Designing a nanobody against Simiduia TusB/DsrH

How does a binder grip a surface where oily and charged side chains sit side by side? This site on the sulfur relay protein TusB/DsrH from Simiduia mixes leucines with acidic, basic and neutral polar groups. Covering a leucine is favorable, but taking water away from a neighboring charge is costly unless the binder supplies a partner.

The target sequence is: MNALHLLNRTREHPAFSQCLRTAPGNTLLLLADAVYELQDANSPLWRLAGTRLLALEPDILARGVAPANAVESLSYDDFVLLTTQHRPIVSWY

The starting nanobody is: DVQLQASGGGSVQAGGSLRLSCVASQNIDSFDFIGWYRQVPGSQRERVALILRYGTNYAGSVEGRFTISRDNAKNSIYLQMNNLKPEDSAVYYCRALGRKTYWGQGTQVTVSS

In silico complex, binder last:
Amino acid sequence: MNALHLLNRTREHPAFSQCLRTAPGNTLLLLADAVYELQDANSPLWRLAGTRLLALEPDILARGVAPANAVESLSYDDFVLLTTQHRPIVSWY
Amino acid sequence: DVQLQASGGGSVQAGGSLRLSCVASQNIDSFDFIGWYRQVPGSQRERVALILRYGTNYAGSVEGRFTISRDNAKNSIYLQMNNLKPEDSAVYYCRALGRKTYWGQGTQVTVSS
Repeated sequence: MNALHLLNRTREHPAFSQCLRTAPGNTLLLLADAVYELQDANSPLWRLAGTRLLALEPDILARGVAPANAVESLSYDDFVLLTTQHRPIVSWY
Repeated sequence: DVQLQASGGGSVQAGGSLRLSCVASQNIDSFDFIGWYRQVPGSQRERVALILRYGTNYAGSVEGRFTISRDNAKNSIYLQMNNLKPEDSAVYYCRALGRKTYWGQGTQVTVSS
């Protein structure tokens, strides 16, 4: 039962680096402005060992983000279901 | 890559029953959820019934008539559909969320009045 980490900040915010220190081995879901990190092929998000990296599809579409690498995106419905399946849930904002 | 193989669709009269099967290429417990969606032409796929790590989920329109179950030894899930109505006619899809989302091929269910 892996933790679910919710990240809504880009690398310029302290929450970003704090999240990346604890996310390995768990699931990381990018929300809101954090999805902009996906445009950068050099983002540290692509190098997290053992991490399932996911992104919220509505947030990608709303921002016109074109991910630099393959990433699985979730609908709002999927996100709600995912939150019922993980403990703990940790928000990084 | 995960494979999902659905079967068991067919034609029945209203009030009848059908049982759908879906075989996964990996353990059911490895998914965040696995279950059934359905789609009529011109509409989006809608959730019907899911097995979650903690419980099950049913769409309101099928609750009390449909039952989802699992057989871990066979990596399989089943949808028992009772008291079928014409509005249950759709293509039914097995779906799982694991490392990514996986969809099986559709199986047609047709309920005649």

All structures and binding effects here are a prediction model's presumably reasonable guesses, not measurements. Residues are numbered sequentially along each chain, not by an antibody scheme. Each variant is made from and compared with the parent, the best design so far.

1. Does K100N, which replaces a CDR3 lysine resting against target E72, enhance binding? No, it is predicted to reduce binding, so the parent stays. The asparagine still touches E72, while binder Y54 shifts from target M1 to Q85. Losing a positive charge near the glutamate may be the cost.

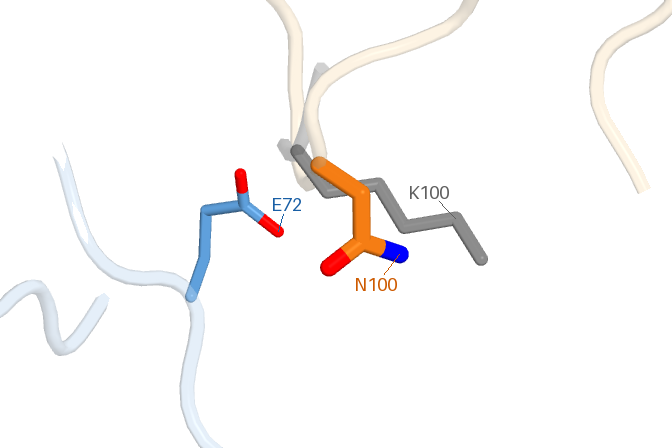
K100N beside target E72, with the old side chain gray, the new one orange and target residues blue. Throughout, dashed lines are the polar contacts of just the one model drawn; the text follows the consensus of the predictions, so the two can differ.

2. What does F33H/L52Y/R53K/Y54E do to binding? In the parent, CDR1's F33 lies on target L81, and in CDR2, L52 touches target Q85, R53 makes a backbone hydrogen bond with it, and Y54 meets target M1. The changes greatly weaken predicted binding and are dropped. No reliable pose emerges. Making the hydrophobic contact with L81 more polar could hurt, but no single change can be blamed.

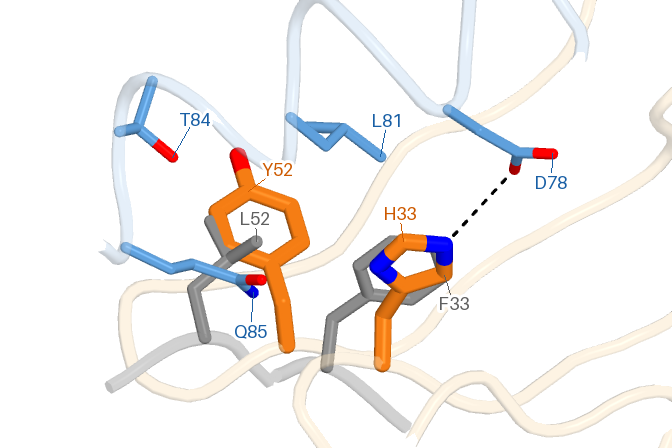
F33H and L52Y with target D78, L81, T84 and Q85.

3. What's the likely effect of G98E, at a CDR3 glycine that makes a backbone hydrogen bond with target R52? Likely a large loss in binding, so glycine stays. Although glutamate might seem a natural partner for arginine, the binder cannot be placed with confidence. The loop may depend on glycine's small size or backbone freedom.

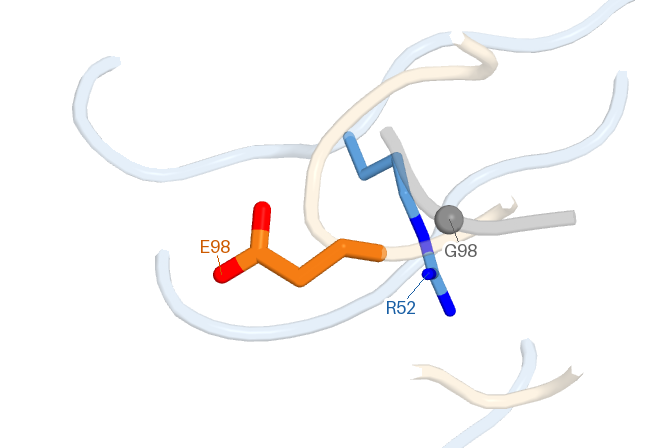
G98E with target R52.

4. R53T, where CDR2 makes a backbone hydrogen bond with target Q85: keep or toss? Either, since predicted binding is about the same, and the parent is retained. Threonine preserves the backbone bond and adds another hydrogen bond to Q85, which perhaps only replaces one with water.

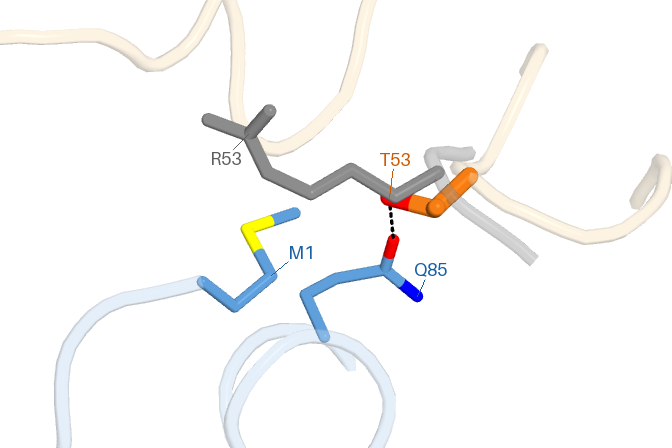
R53T with target M1 and Q85.

5. Does L52R/Y54S/L97F/G98R enhance binding, given that binder L52, Y54, L97 and G98 meet target Q85, M1, L74 and R52, respectively? No, computed binding falls sharply, and the parent stands. There is no trustworthy pose to inspect. Losing the glycine again is a plausible cause, though the other changes may contribute.

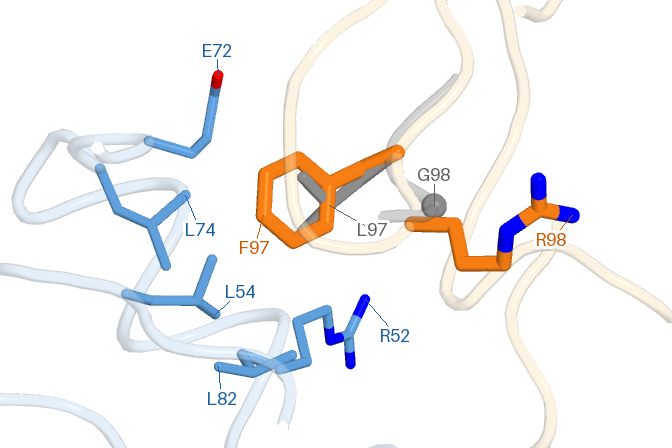
L97F and G98R laid onto the parent's pose, with target R52, L54, E72, L74 and L82.

6. What does D32N/F33L/L52Q/K100H do to binding? CDR1's D32 forms a salt bridge with target R52, touches L82 and hydrogen-bonds to H86, while binder F33, L52 and K100 lie against target L81, Q85 and E72. Modelled binding becomes much weaker, and the variant is set aside. Its contacts are uncertain, but neutralizing the aspartate would forfeit the salt bridge, which may be part of the loss.

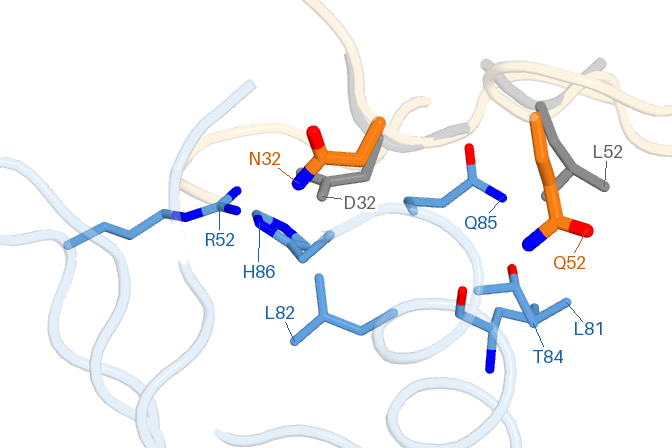
D32N and L52Q laid onto the parent's pose, with target R52, L81, Q85 and H86 among the residues drawn.

7. What's the likely effect of L52V/G98N, which alters the leucine against target Q85 and the glycine bonded to target R52? Likely a heavy loss, leaving the parent in place. No dependable arrangement is found. The result fits a preference for glycine at binder position 98, although the shorter valine could also matter.

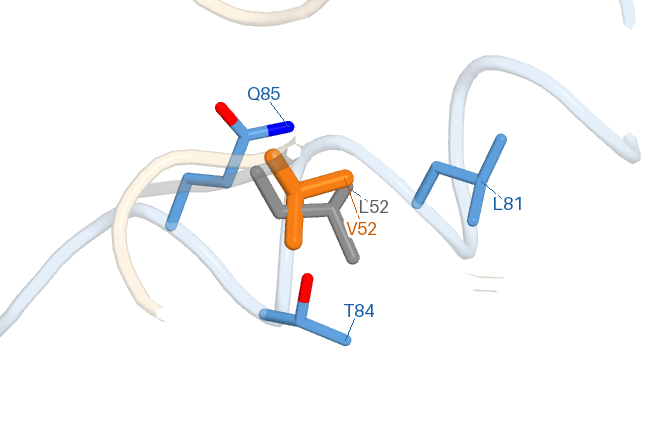
L52V with target L81, T84 and Q85.

8. D32L/L50M/Y54I/R99W: keep or toss? Binder D32 engages target R52, L82 and H86, CDR2's L50 and Y54 touch target L81 and M1, and CDR3's R99 only grazes target T51, R52 and L54. Toss, as binding is expected to worsen. L32 rests on R52 and H86 without the salt bridge or hydrogen bond, and M50 has no lasting contact. I54 keeps M1 and adds a backbone bond to target Q85, W99 leans on R52, and the binder's framework R47 reaches L81. These additions apparently cannot repay the losses.

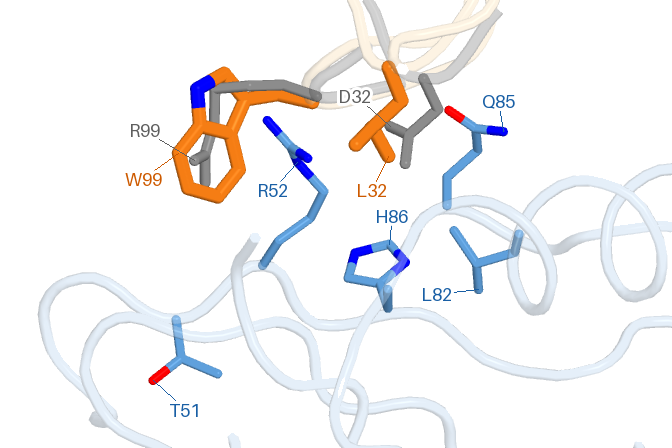
D32L and R99W with target T51, R52, L82, Q85 and H86.

9. Does L52N/Y54L/K100R/T101P enhance binding, when the first three positions touch target Q85, M1 and E72, and CDR3's T101 makes a backbone hydrogen bond with E72? No, predicted binding drops steeply, and the parent remains. The pose is unresolved. Proline lacks a backbone amide hydrogen and restricts the chain, so it could disrupt the E72 bond, but it is not tested alone.

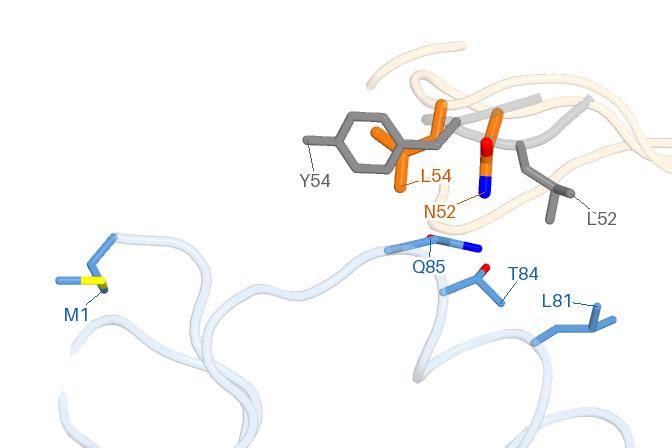
Y54L and L52N with target M1, L81, T84 and Q85.

10. What does D32E/K100R do to binding, with the aspartate engaging target R52, L82 and H86 and the lysine lying on target E72? It strengthens predicted binding, and this variant becomes the parent. E32 preserves the aspartate's contacts, while R100 only brushes E72. Binder L52 gains contact with target L81, and Y54 with target Q85. Both changes conserve charge and may let CDR2 settle closer, though their shares cannot be separated.

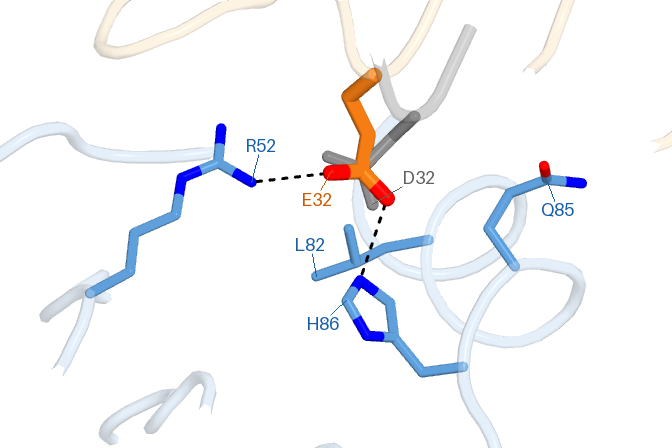
D32E with target R52, L82, Q85 and H86.

11. What's the likely effect of G98W/R99N, where the glycine bonds to target R52 and the arginine skims target R52 and E72? Likely a loss in binding, so neither change is kept. W98 retains the backbone hydrogen bond and N99 stays just as peripheral, so the contacts do not explain the result. Strain from replacing glycine is one possibility.

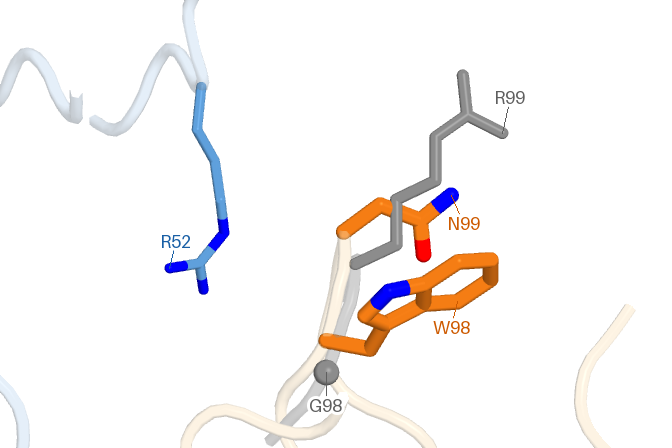
G98W and R99N with target R52.

12. R95I, at the CDR3 arginine that forms a salt bridge with target D78: keep or toss? Toss, because computed binding is far worse. No convincing pose remains. Isoleucine has neither the charge nor the reach to pair with D78, and since the change comes alone, it suggests that this bridge is an anchor.

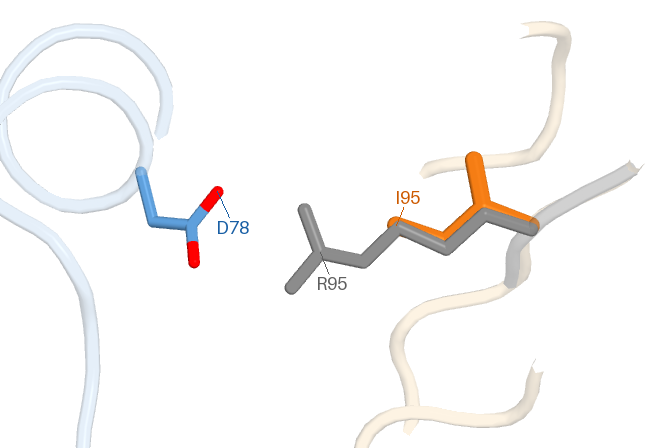
R95I laid onto the parent's pose, with target D78.

13. Does F31L/E32D/F33W/R53Y enhance binding? In CDR1, F31 has no stable target contact, E32 engages target R52, L82 and H86, and F33 lies on target L81, while CDR2's R53 has its backbone bond with target Q85. The prediction is yes, and the variant becomes the parent. W33 spreads across target D78, L81 and L82, and Y53 keeps the backbone bond while reaching target M1. D32 holds R52 and H86 but trades L82 for M1, and L31 remains off the interface. Binder L50 and L52 lose their packing against L81, as does Y54 against M1. Tryptophan's broader ring plausibly covers the helix better, but the gain belongs to the whole set.

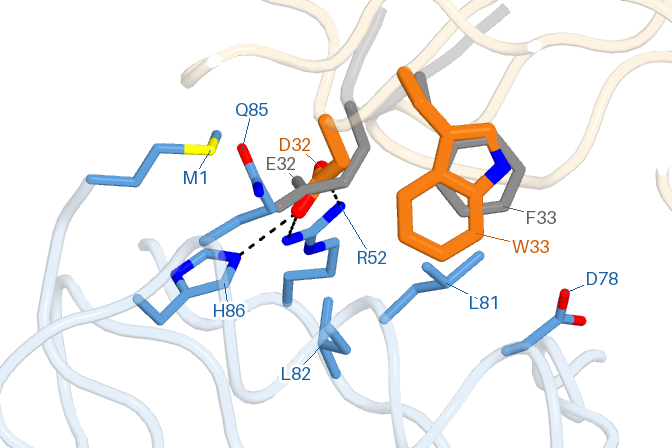
E32D and F33W with target M1, R52, D78, L81, L82, Q85 and H86.

14. What does L50G/Y53I do to binding, now that L50 hardly reaches target L81 and Y53 touches target M1 and bonds to Q85? It severely weakens modelled binding, so the parent is unchanged. The binder's placement is unclear. Glycine may remove support beneath CDR2, or isoleucine may fit poorly where the flat ring sits.

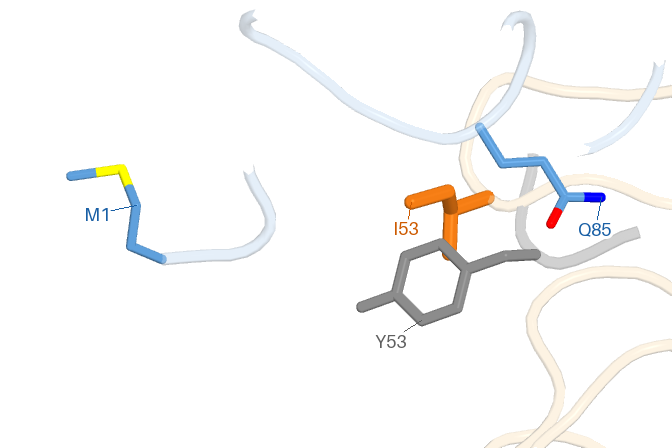
Y53I with target M1 and Q85.

15. What's the likely effect of L52M, at the CDR2 leucine against target Q85? Likely a gain in binding, making this variant the parent. Methionine still rests on Q85, and over in CDR3, T101 adds a hydrogen bond to target E72. The flexible, unbranched side chain may allow better seating, though the local contacts show no clear cause.

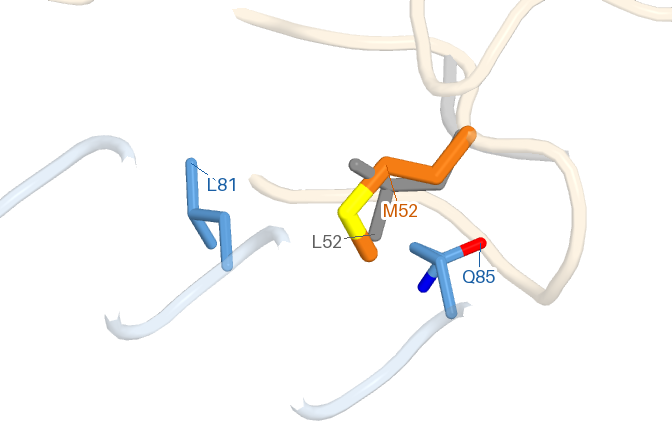
L52M with target L81 and Q85.

16. Y54H: keep or toss? This CDR2 tyrosine hydrogen-bonds to the backbone of target M1, and both lies against target Q85 and makes a backbone bond with it. Toss, since predicted binding worsens. Histidine keeps the Q85 contacts but loses the M1 bond, and binder T101 loses its added bond to target E72. The shorter side chain probably cannot reach as far as tyrosine's hydroxyl.

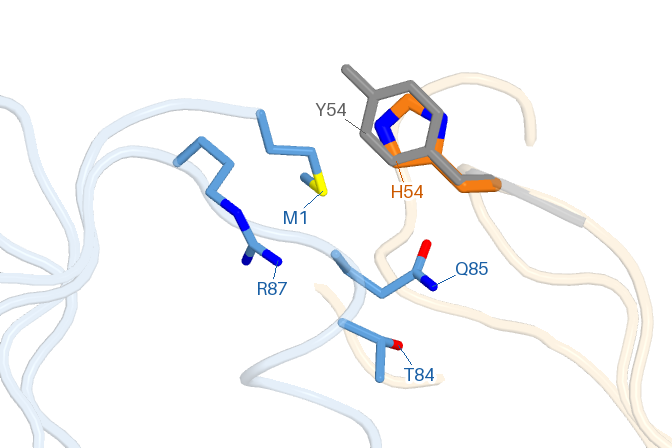
Y54H with target M1, T84, Q85 and R87.

The best design overall is variant 15, which carries F31L/F33W/L52M/R53Y/K100R relative to the start. It is predicted to bind far better than the starting nanobody, with moderate confidence in the modelled interface.

Its sequence is: DVQLQASGGGSVQAGGSLRLSCVASQNIDSLDWIGWYRQVPGSQRERVALIMYYGTNYAGSVEGRFTISRDNAKNSIYLQMNNLKPEDSAVYYCRALGRRTYWGQGTQVTVSS

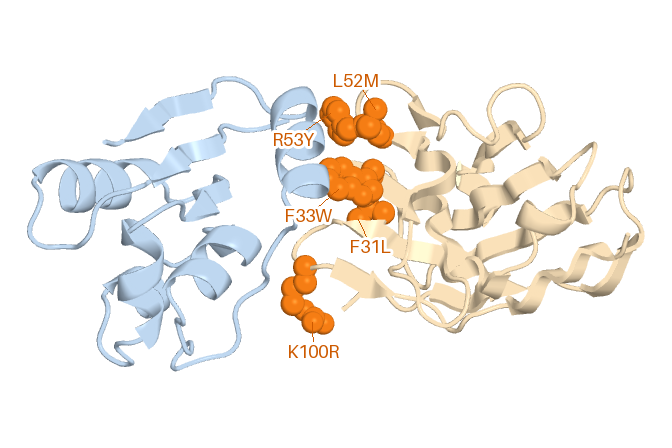
The whole final complex, with the target pale blue, the binder pale orange and side chains that differ from the start as orange spheres.

So what does this target want from a binder? The predictions favor matched charges around a hydrophobic patch. An acidic residue at binder position 32 pairs with target R52 and H86, binder R95 and R47 pair with target D78 and D77, and a positive side chain at 100 sits near target E72. In the best design, binder W33 covers target L81 and L82, and L97 covers target L74. Around target Q85 and M1, the favored CDR2 has methionine at 52 and tyrosine at 54, with some latitude at 53. Binder G98 and T101 add backbone hydrogen bonds to target R52 and E72.

The predictions argue most directly against replacing binder G98 or R95, neutralizing position 100, or shortening Y54 to histidine. Losing the acid at 32, or placing glycine at 50 or proline at 101, also looks unfavorable, though these appear only alongside other changes.